Substitutions in an antibody Fv directed at an ATP-dependent DNA ligase

The surface covered by this antibody Fv comprised a group of largely hydrophobic strands and a neighbouring loop bearing two adjacent arginines. It belonged to an ATP-dependent DNA ligase from an uncultured Sphingosinicella species, and the sequence used may represent a single domain. All structures and binding effects described here were computed, and none was measured.

Target sequence: MISLNRTGCNRWVVLTRRYALKFPRPTSWRDFLVGLRNNLNEARDGNLSGRCPVIAKAPLGFAIVMPRARILTEIEFAGFDYHGFCREHKVQAEPKPDSFGVVAGRVVAVDYGW

Starting design: VH: QVQLQESGPGLVKPSETLSLTCTVSGGSINNIFIDWGWIRQPPGKGLEWIGSIDSSGGADYNPSLKSRVTISVDTSKNQFSLKMNSMTAADTAVYYCARDLPGFDPEVPGGITEDEDYWGQGTLVTVSS VL: QSALTQPPSVSGAPGQRVAISCTGSSADIGLRLAVHWYQQLPRTAPKLLIYGNSNLMSGVPDRFSGSQSGTSASLVITGLQPEDEADYFCQSYIILEDLTVFGTGTKVTVL

Predicted complex (target, then binder):
Amino acid sequence: MISLNRTGCNRWVVLTRRYALKFPRPTSWRDFLVGLRNNLNEARDGNLSGRCPVIAKAPLGFAIVMPRARILTEIEFAGFDYHGFCREHKVQAEPKPDSFGVVAGRVVAVDYGW
Amino acid sequence: QVQLQESGPGLVKPSETLSLTCTVSGGSINNIFIDWGWIRQPPGKGLEWIGSIDSSGGADYNPSLKSRVTISVDTSKNQFSLKMNSMTAADTAVYYCARDLPGFDPEVPGGITEDEDYWGQGTLVTVSS
Amino acid sequence: QSALTQPPSVSGAPGQRVAISCTGSSADIGLRLAVHWYQQLPRTAPKLLIYGNSNLMSGVPDRFSGSQSGTSASLVITGLQPEDEADYFCQSYIILEDLTVFGTGTKVTVL
């Protein structure tokens, strides 16, 4: 149903079946401000190719909403042309499965606002 | 061209269980990013969302109906189904199956195409002794 | 549960402008709702007119338009025609609960 993913450095993620909601981490002012920046960058860039879209947002970066992506497995990432993808779409994403997911049958970056 | 068709009984006795099936043709239901929904409309009244399901079996339900509704999916038959227990006269309605549209702007990369209006014709279910 | 509120009916003469509001609850703090609009002719299934607030489906006349502001959305028909007489529903979502929500419905009458 609803789960909270607290593993990200600067944001907490609330997961529903359909959506991922991203909030700045409240644990320190530094983490909070970086989380706001990441949300604002993703909200600005969410319409660009290769990116998981931002479908709703709160003012000032306090929250963003993305469709819930299925995160790539280790096996899927091993066969994924990460460098080609990032070059083609001009997206900045870490080279790990957690940075990519599948939405509507297409691979997209899910953490690209840093 | 994707098409949806409801099938099931048109008459259900009070307190019995309604069982409806939606068959999808012209496309595959096996896409975990697409939700398939059940909506009903009592005669002369508005639309009420019953619930939605994805191909993995993940489902959400209208809280007012959740205690007596189950939606299931059978990807091998390209079908999804509705069961609603304890039917009453208030449950008399036209029942539709449909693609539950995503809540995001289709102009955004990864959005839906403009031609994805997938509703069935509807089937009237009357609850009467 | 939250429902989207629409006026029960609106009317206009041919050629006039009518507007239908769709107002959500305040449950989604600071978030903008994506709104879809359906037309339902008598004894037929609803048909999608406008998706994602303002995007017209293929084949829909450009006298139909949609917009959204805050928790409210609007469907506007300019140059009303007799064939526009139908029921109109908005649809949106309660994001945190994964719920789909329909509006209460508006009957458009052409005088």

The prefixes H: and L: mark the binder's heavy and light chains, and residues without a prefix belong to the target. Numbering runs sequentially along each chain. In the starting model, H:Asp35, H:Asp54 and H:Asp60 formed salt bridges with Arg17, while H:Asp35 and H:Asp100 paired with Arg18. Each variant was made from the best design so far and compared with it.

1. The first variant combined H:Ile32 to Asp in CDR-H1 with L:Asp98 to Glu in CDR-L3. The isoleucine had rested against Arg70, and the aspartate had hydrogen-bonded to Thr16 and the backbone of Arg17 and Arg18. Relative to the starting design, the pair raised predicted affinity and was carried forward. H:Asp32 only grazed Gly105, while L:Glu98 kept contact with Thr16 and the Arg17 backbone. The binder shifted, bringing L:Leu33 onto Tyr19 and Ile55 but loosening the packing of L:Leu31. The gain may have come from this repositioning, since neither new side chain added much contact.

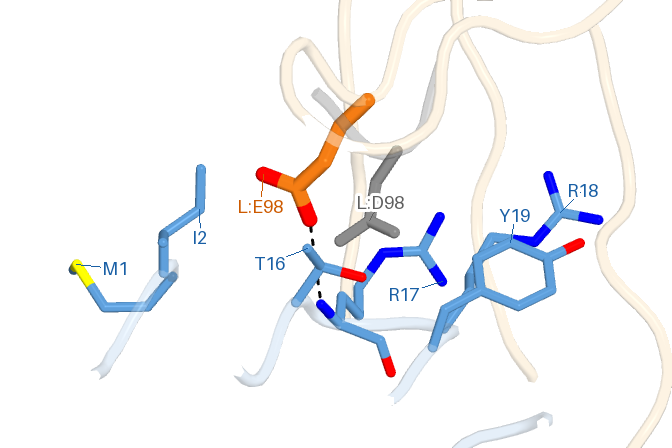
L:Asp98 to Glu near Thr16, Arg17 and Arg18, with the old side chain in gray, the new one in orange and target residues in blue. Throughout, dashed lines are the polar contacts of just the one model drawn; a bond that most other predictions lack is treated as absent in the text.

2. H:Phe33 to Arg in CDR-H1 was paired with L:Leu96 to Arg in CDR-L3. The phenylalanine had packed against Val103 and Ala104, and the leucine against Leu21. With these substitutions the modelled interaction was undermined, and they were discarded. H:Arg33 found no stable partner, and L:Arg96 merely brushed Ile2. Two nonpolar contacts had been lost, and added positive charge probably suited this arginine-rich surface poorly.

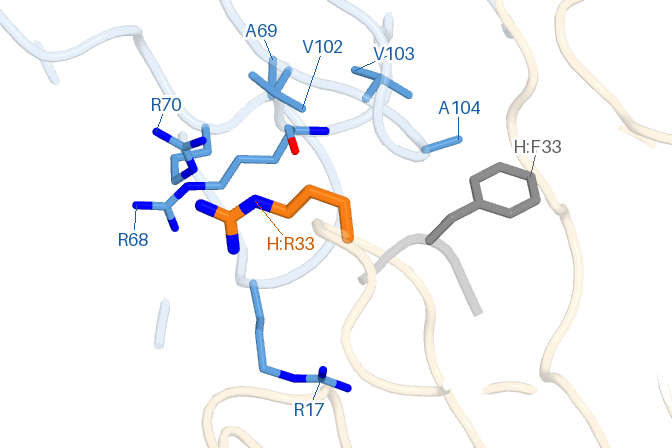
H:Phe33 to Arg, shown with Arg68, Arg70, Val103 and Ala104.

3. Three substitutions were made in CDR-H3: H:Pro102 to Leu, H:Phe104 to Tyr and H:Pro109 to Leu. H:Pro102 had grazed Arg18 and Tyr19, H:Phe104 had packed against Ile55, Pro67 and Val103, and H:Pro109 had lacked a stable contact. The change increased the binder's predicted affinity, and all three were retained. In a shifted pose, H:Leu102 packed against Arg18 and Tyr19, which H:Tyr104 only approached at Tyr19. H:Leu109 covered Pro53 and Pro67 and hydrogen-bonded through its backbone to Arg106. Further backbone bonds linked H:Asp32 and H:Ile34 to Arg18, and H:Gly103 to Tyr19. Proline restricts the backbone and has no amide hydrogen, so removing two may have let the loop settle against the target.

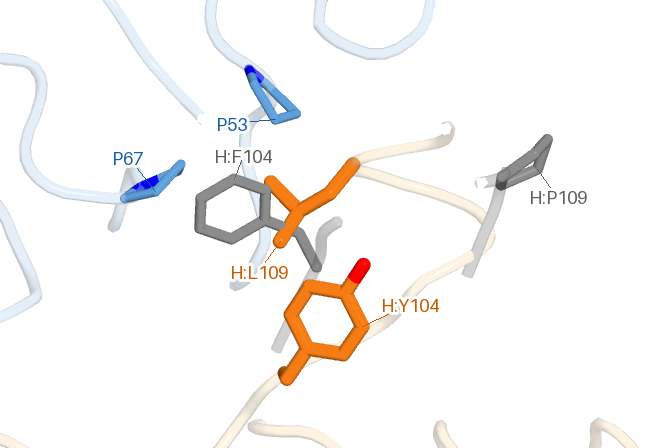
H:Phe104 to Tyr and H:Pro109 to Leu with Pro53 and Pro67, the earlier binder superimposed on the new pose.

4. H:Phe33 to Glu accompanied two CDR-H3 substitutions, H:Val108 to Leu and H:Gly111 to Pro. The phenylalanine had touched Ala104, the valine had touched Pro53, and the glycine had no steady partner. Assessed against the target, the variant showed essentially no change in predicted affinity and was not adopted. H:Glu33 still met Ala104, H:Leu108 reached Pro53, Pro67 and Val103, and H:Pro111 stayed clear. The wider packing brought no net benefit, although opposing effects may have cancelled.

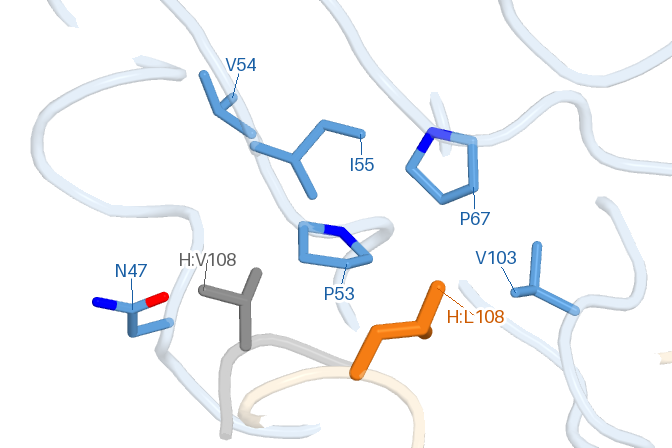
H:Val108 to Leu, shown with Pro53, Ile55, Pro67 and Val103.

5. H:Phe33 to Tyr was combined with H:Glu114 to Gly in CDR-H3. The ring had contacted Ala104, whereas the glutamate had made no lasting contact. With the best design so far as the baseline, the pair left predicted affinity about level and was set aside. H:Tyr33 preserved the Ala104 contact, H:Gly114 remained unengaged, and H:Asp32 gained a hydrogen bond to the Gly105 backbone. The added hydroxyl was apparently tolerated without being useful.

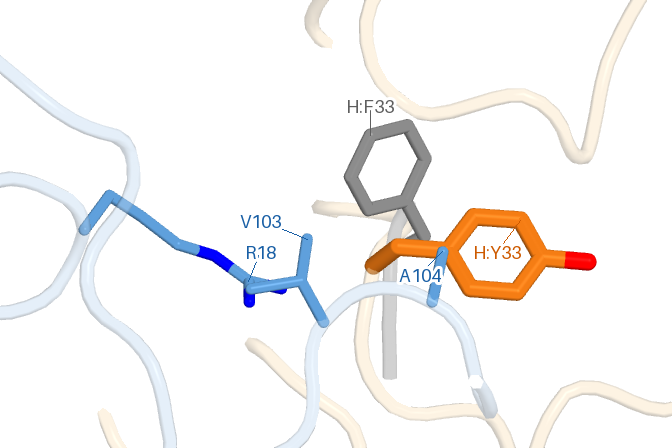
H:Phe33 to Tyr, shown with Arg18, Val103 and Ala104.

6. L:Leu33 to Thr in CDR-L1 was paired with L:Tyr93 to Leu in CDR-L3. The original residues had packed against Ile55 and Tyr19, respectively. The computed interaction was severely undermined, and the variant was rejected. L:Thr33 barely reached Ala56, and L:Leu93 only skimmed Tyr19 and Ile55. The binder shifted, losing the backbone bonds from H:Asp32 and H:Ile34 to Arg18. The smaller side chains probably withdrew support from the hydrophobic strands.

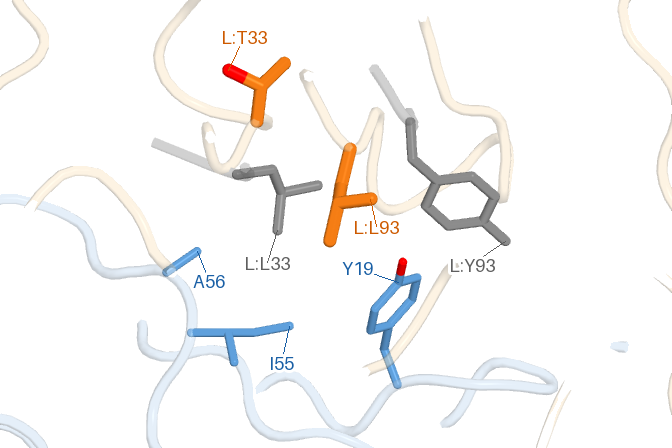
L:Leu33 to Thr and L:Tyr93 to Leu, shown with Tyr19, Ile55 and Ala56.

7. This variant carried L:Leu31 to Asp in CDR-L1, with L:Leu96 to Met and L:Glu98 to Leu. L:Leu31 had lain against Lys57, Ala58 and Val65, and L:Leu96 against Leu21. The glutamate had touched Ile2 and Thr16 and bonded to the Arg17 backbone. The change sharply decreased the binder's predicted affinity and was not kept. The Fv adopted a different pose, with L:Asp31 unengaged, L:Met96 on Pro53 and L:Leu98 on Pro67. Exchanging a nonpolar contact for a charge, and a hydrogen-bonding group for a hydrocarbon, may have dislodged the light chain.

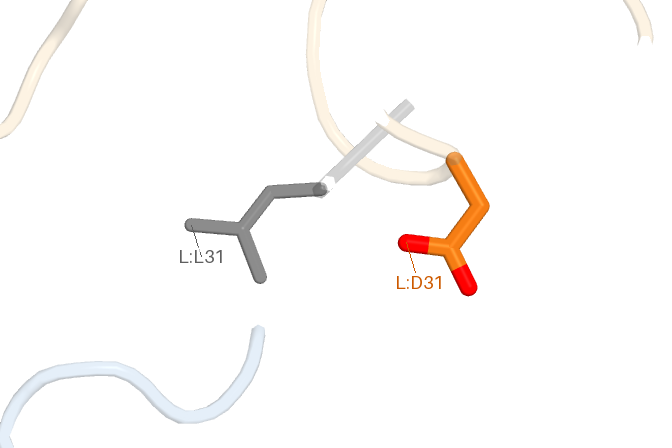
L:Leu31 to Asp, with the earlier binder superimposed on the new pose.

8. H:Asp35 to Ser in CDR-H1 was combined with H:Leu109 to Ala and L:Tyr93 to His. The aspartate had bridged Arg17 and Arg18, the leucine had engaged Pro53, Pro67 and Arg106, and the tyrosine had packed against Tyr19. The result was a large loss in predicted affinity, and the variant was dropped. H:Ser35 offered only a hydrogen bond to Arg18, and H:Ala109 lost contact, although L:His93 both packed against and bonded to Tyr19. Three backbone bonds to Arg18 and Tyr19 also disappeared. Losses of charge pairing and nonpolar bulk could both have contributed.

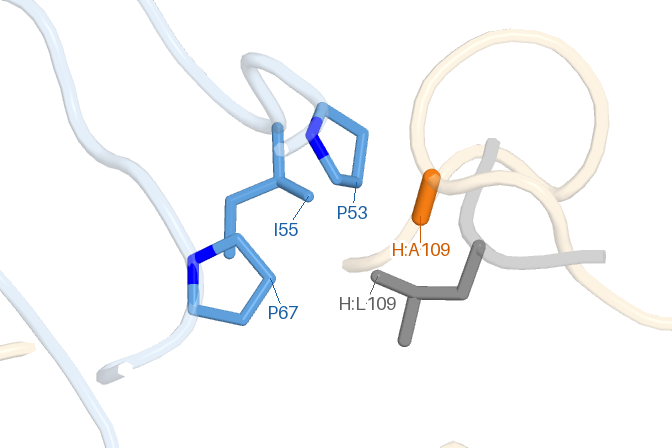
H:Leu109 to Ala, shown with Pro53, Ile55 and Pro67.

9. H:Val108 to Ile was paired with L:Leu99 to Ala in CDR-L3. The valine had touched Pro53, while the leucine had no stable target contact. Compared with the best design so far, the pair raised predicted affinity and was carried forward. H:Ile108 packed against both Pro53 and Ile55 and made a backbone hydrogen bond to Arg106. Its extra carbon plausibly improved the fit to this nonpolar patch. L:Ala99 made no steady contact, but an indirect contribution could not be excluded.

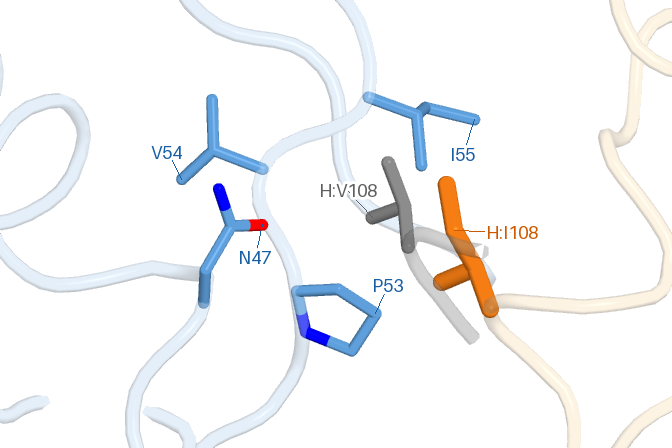
H:Val108 to Ile, shown with Asn47, Pro53, Val54 and Ile55.

10. H:Gly58 to Asn in CDR-H2 accompanied H:Ile108 to Leu. The glycine had lain just within reach of Arg17, and the isoleucine had engaged Pro53, Ile55 and Arg106. The modelled strength of the interaction was largely undisturbed, and the best design so far was retained. H:Asn58 still only grazed Arg17, and H:Leu108 barely met Arg106. L:Ile29 gained packing against Phe23, but several other contacts were lost, so the contacts did not readily explain the tie.

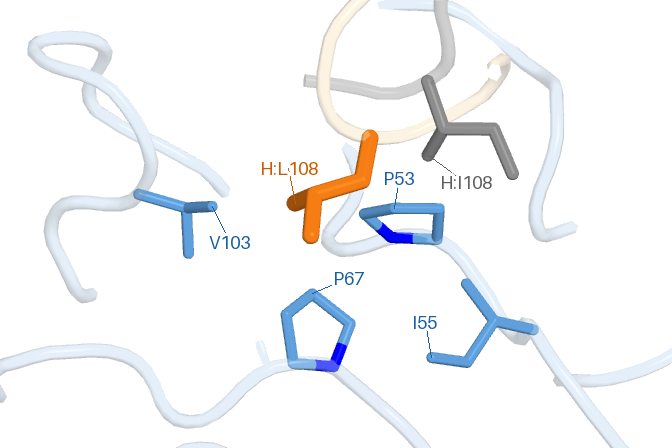
H:Ile108 to Leu, shown with Pro53, Ile55, Pro67 and Val103.

11. H:Phe33 to Glu, L:Leu31 to Phe and L:Tyr93 to Asn were introduced together. H:Phe33 had covered Pro67, Val103 and Ala104, L:Leu31 had touched Lys57, Ala58 and Val65, and L:Tyr93 had met Tyr19. The change greatly decreased the binder's predicted affinity and was discarded. In a shifted pose, H:Glu33 formed a salt bridge with Arg70, L:Phe31 extended to Ala56 and Ala63, and L:Asn93 hydrogen-bonded to Arg18. These gains apparently failed to offset the lost ring contact with Tyr19 and the broken bonds from H:Asp32, H:Gly103 and H:Tyr104 to Arg18 and Tyr19.

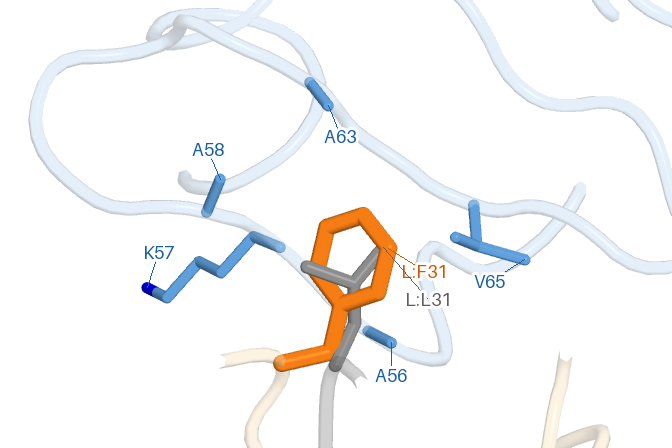
L:Leu31 to Phe, shown with Ala56, Lys57, Ala58, Ala63 and Val65.

12. H:Phe33 to Asp and L:Tyr93 to Asp replaced two rings, the first packed against Pro67, Val103 and Ala104 and the second against Tyr19. The variant showed a loss in predicted affinity and was not adopted. H:Asp33 bonded to the backbone of Ala104 and Gly105, while L:Asp93 formed a salt bridge with Arg18 and a hydrogen bond with Tyr19. However, H:Asp32 and H:Tyr104 lost their bonds to Arg18. Charged groups are costly to strip of water, and their new partners may not have compensated for the missing aromatic surface.

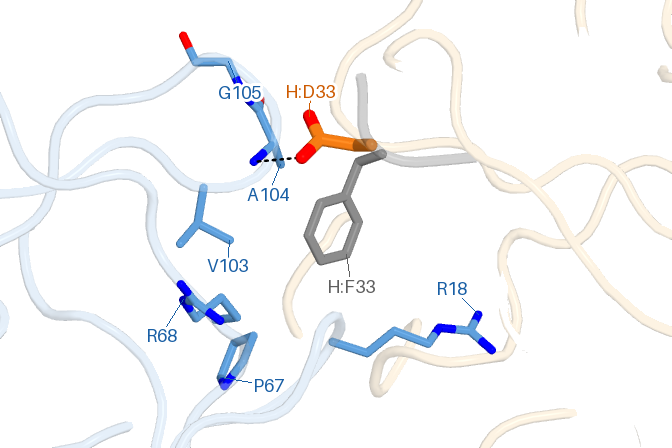
H:Phe33 to Asp, shown with Pro67, Val103, Ala104 and Gly105.

13. H:Ile108 to Val and H:Gly110 to Ser, both in CDR-H3, were combined with L:Tyr93 to Phe. The isoleucine had engaged Pro53, Ile55 and Arg106, the glycine had grazed Arg106, and the tyrosine had packed against Tyr19. Against the best design so far, the set markedly lowered predicted affinity and was rejected. Neither H:Val108 nor H:Ser110 held a steady contact, and backbone bonds to Arg18 and Tyr19 were lost, although L:Phe93 stayed on Tyr19. A disturbed CDR-H3 conformation or the missing tyrosine hydroxyl could have been responsible.

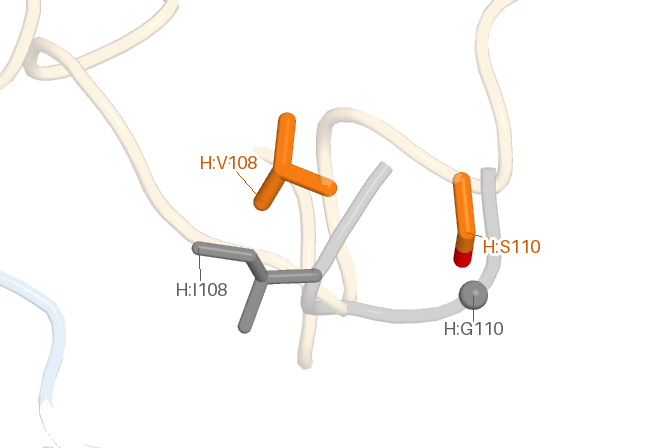
H:Ile108 to Val and H:Gly110 to Ser, with the earlier binder superimposed on the new pose.

14. L:Leu31 to Tyr, L:Tyr93 to Phe and L:Leu96 to Ile were made together. L:Leu31 had packed against Lys57, Ala58 and Val65, L:Tyr93 had met Tyr19, and L:Leu96 had lightly touched Ile2, Val14 and Leu21. The computed interaction was strongly undermined, and the variant was set aside. L:Tyr31 lost stable contact, L:Phe93 remained on Tyr19, and L:Ile96 only brushed Ile2. Lost packing at L:31 was one plausible cause. The substitution shared with variant 13 also suggested a role for the L:Tyr93 hydroxyl, though the contacts revealed none.

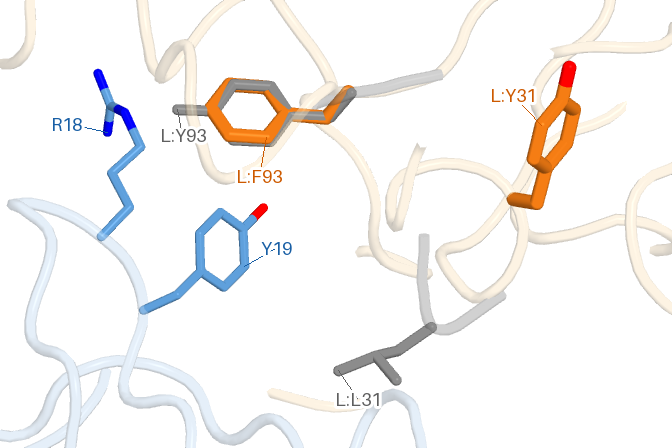
L:Leu31 to Tyr and L:Tyr93 to Phe with Arg18 and Tyr19, the earlier binder superimposed on the new pose.

15. H:Leu109 to Asp was combined with L:Tyr93 to Ile and L:Leu96 to Val. H:Leu109 had bonded through its backbone to Arg106, L:Tyr93 had packed against Tyr19, and L:Leu96 had skimmed Ile2, Val14 and Leu21. The change steeply decreased the binder's predicted affinity and was not kept. The complex could not be modelled reliably, so no new contacts could be assigned. A charge near the Pro53 patch and the loss of the ring beside Tyr19 were possible causes.

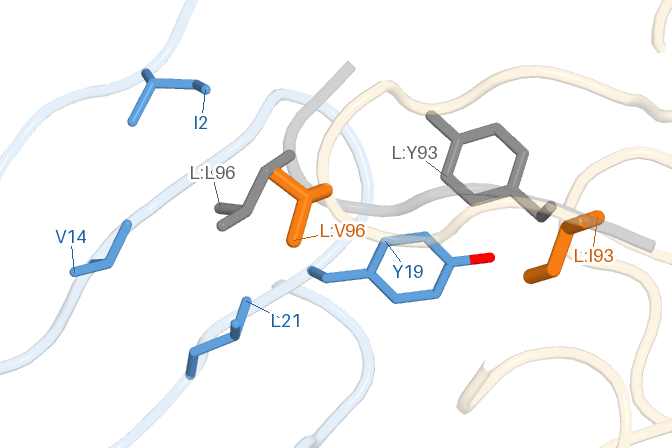
L:Leu96 to Val and L:Tyr93 to Ile, shown with Ile2, Val14, Tyr19 and Leu21.

16. H:Phe33 to Glu and L:Leu31 to Phe were joined by L:Leu96 to Ile. H:Phe33 had covered Pro67, Val103 and Ala104, L:Leu31 had met Lys57, Ala58 and Val65, and L:Leu96 had grazed Ile2, Val14 and Leu21. The variant showed a loss in predicted affinity and was discarded. H:Glu33 retained only Ala104, L:Phe31 moved onto Leu21, Ala63 and Val65, and L:Ile96 lightly touched Ile2 and Val14. H:Tyr104 lost its bond to the Arg18 backbone. The loss was smaller than in variant 11, which shared two substitutions, suggesting that L:Tyr93 to Asn had cost more than L:Leu96 to Ile.

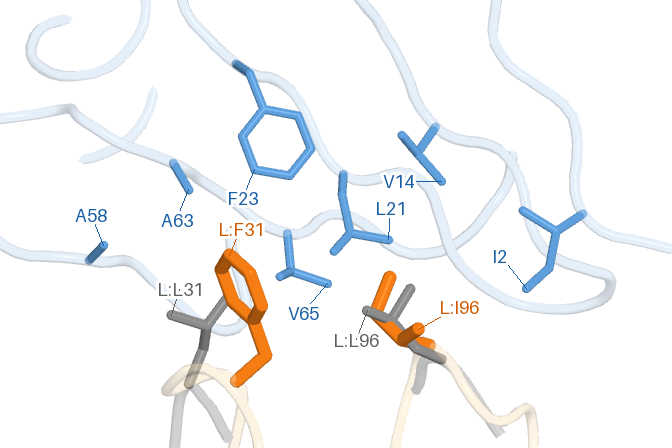
L:Leu31 to Phe and L:Leu96 to Ile, shown with Val14, Leu21, Ala63 and Val65.

The best design overall was variant 9, which also carried the substitutions of variants 1 and 3. Its interface was modelled with confidence, and its predicted binding was far stronger than that of the starting design.

Final design: VH: QVQLQESGPGLVKPSETLSLTCTVSGGSINNDFIDWGWIRQPPGKGLEWIGSIDSSGGADYNPSLKSRVTISVDTSKNQFSLKMNSMTAADTAVYYCARDLLGYDPEILGGITEDEDYWGQGTLVTVSS VL: QSALTQPPSVSGAPGQRVAISCTGSSADIGLRLAVHWYQQLPRTAPKLLIYGNSNLMSGVPDRFSGSQSGTSASLVITGLQPEDEADYFCQSYIILEEATVFGTGTKVTVL

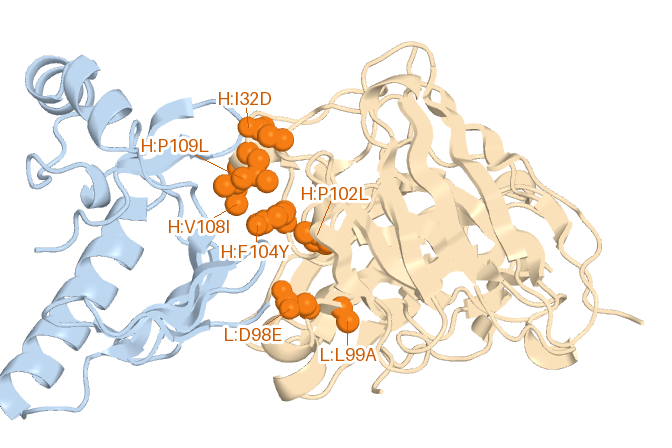
The whole final complex, with the target in pale blue, the binder in pale orange and side chains that differ from the start as orange spheres.

At the arginine loop, the predictions favored carboxylates at H:35, H:54 and H:60 around Arg17, with H:Asp35 also reaching Arg18. Backbone bonds from H:Asp32 to Arg18 and H:Gly103 to Tyr19, and bonds from H:Tyr104 and L:Glu98 to the loop's backbone, completed this polar network. In CDR-H3, they favored leucine over proline at H:102 and H:109, and isoleucine at H:108 against Pro53 and Ile55, although leucine there performed similarly in one variant. Over the strands, the favored side chains were leucine at L:31 and L:33, isoleucine at L:95, and tyrosine at L:93 against Tyr19. H:33 was more tolerant, but nothing tried surpassed phenylalanine.

The predictions disfavored arginine at the nonpolar contacts, alanine or aspartate at H:109, and every variant that replaced L:Leu31, L:Tyr93 or L:Leu96. Because substitutions were always made in groups, these preferences remained inferences. Overall, the models favored preserving the hydrophobic packing and the bonds around Arg18 and Tyr19 over trading them for new salt bridges.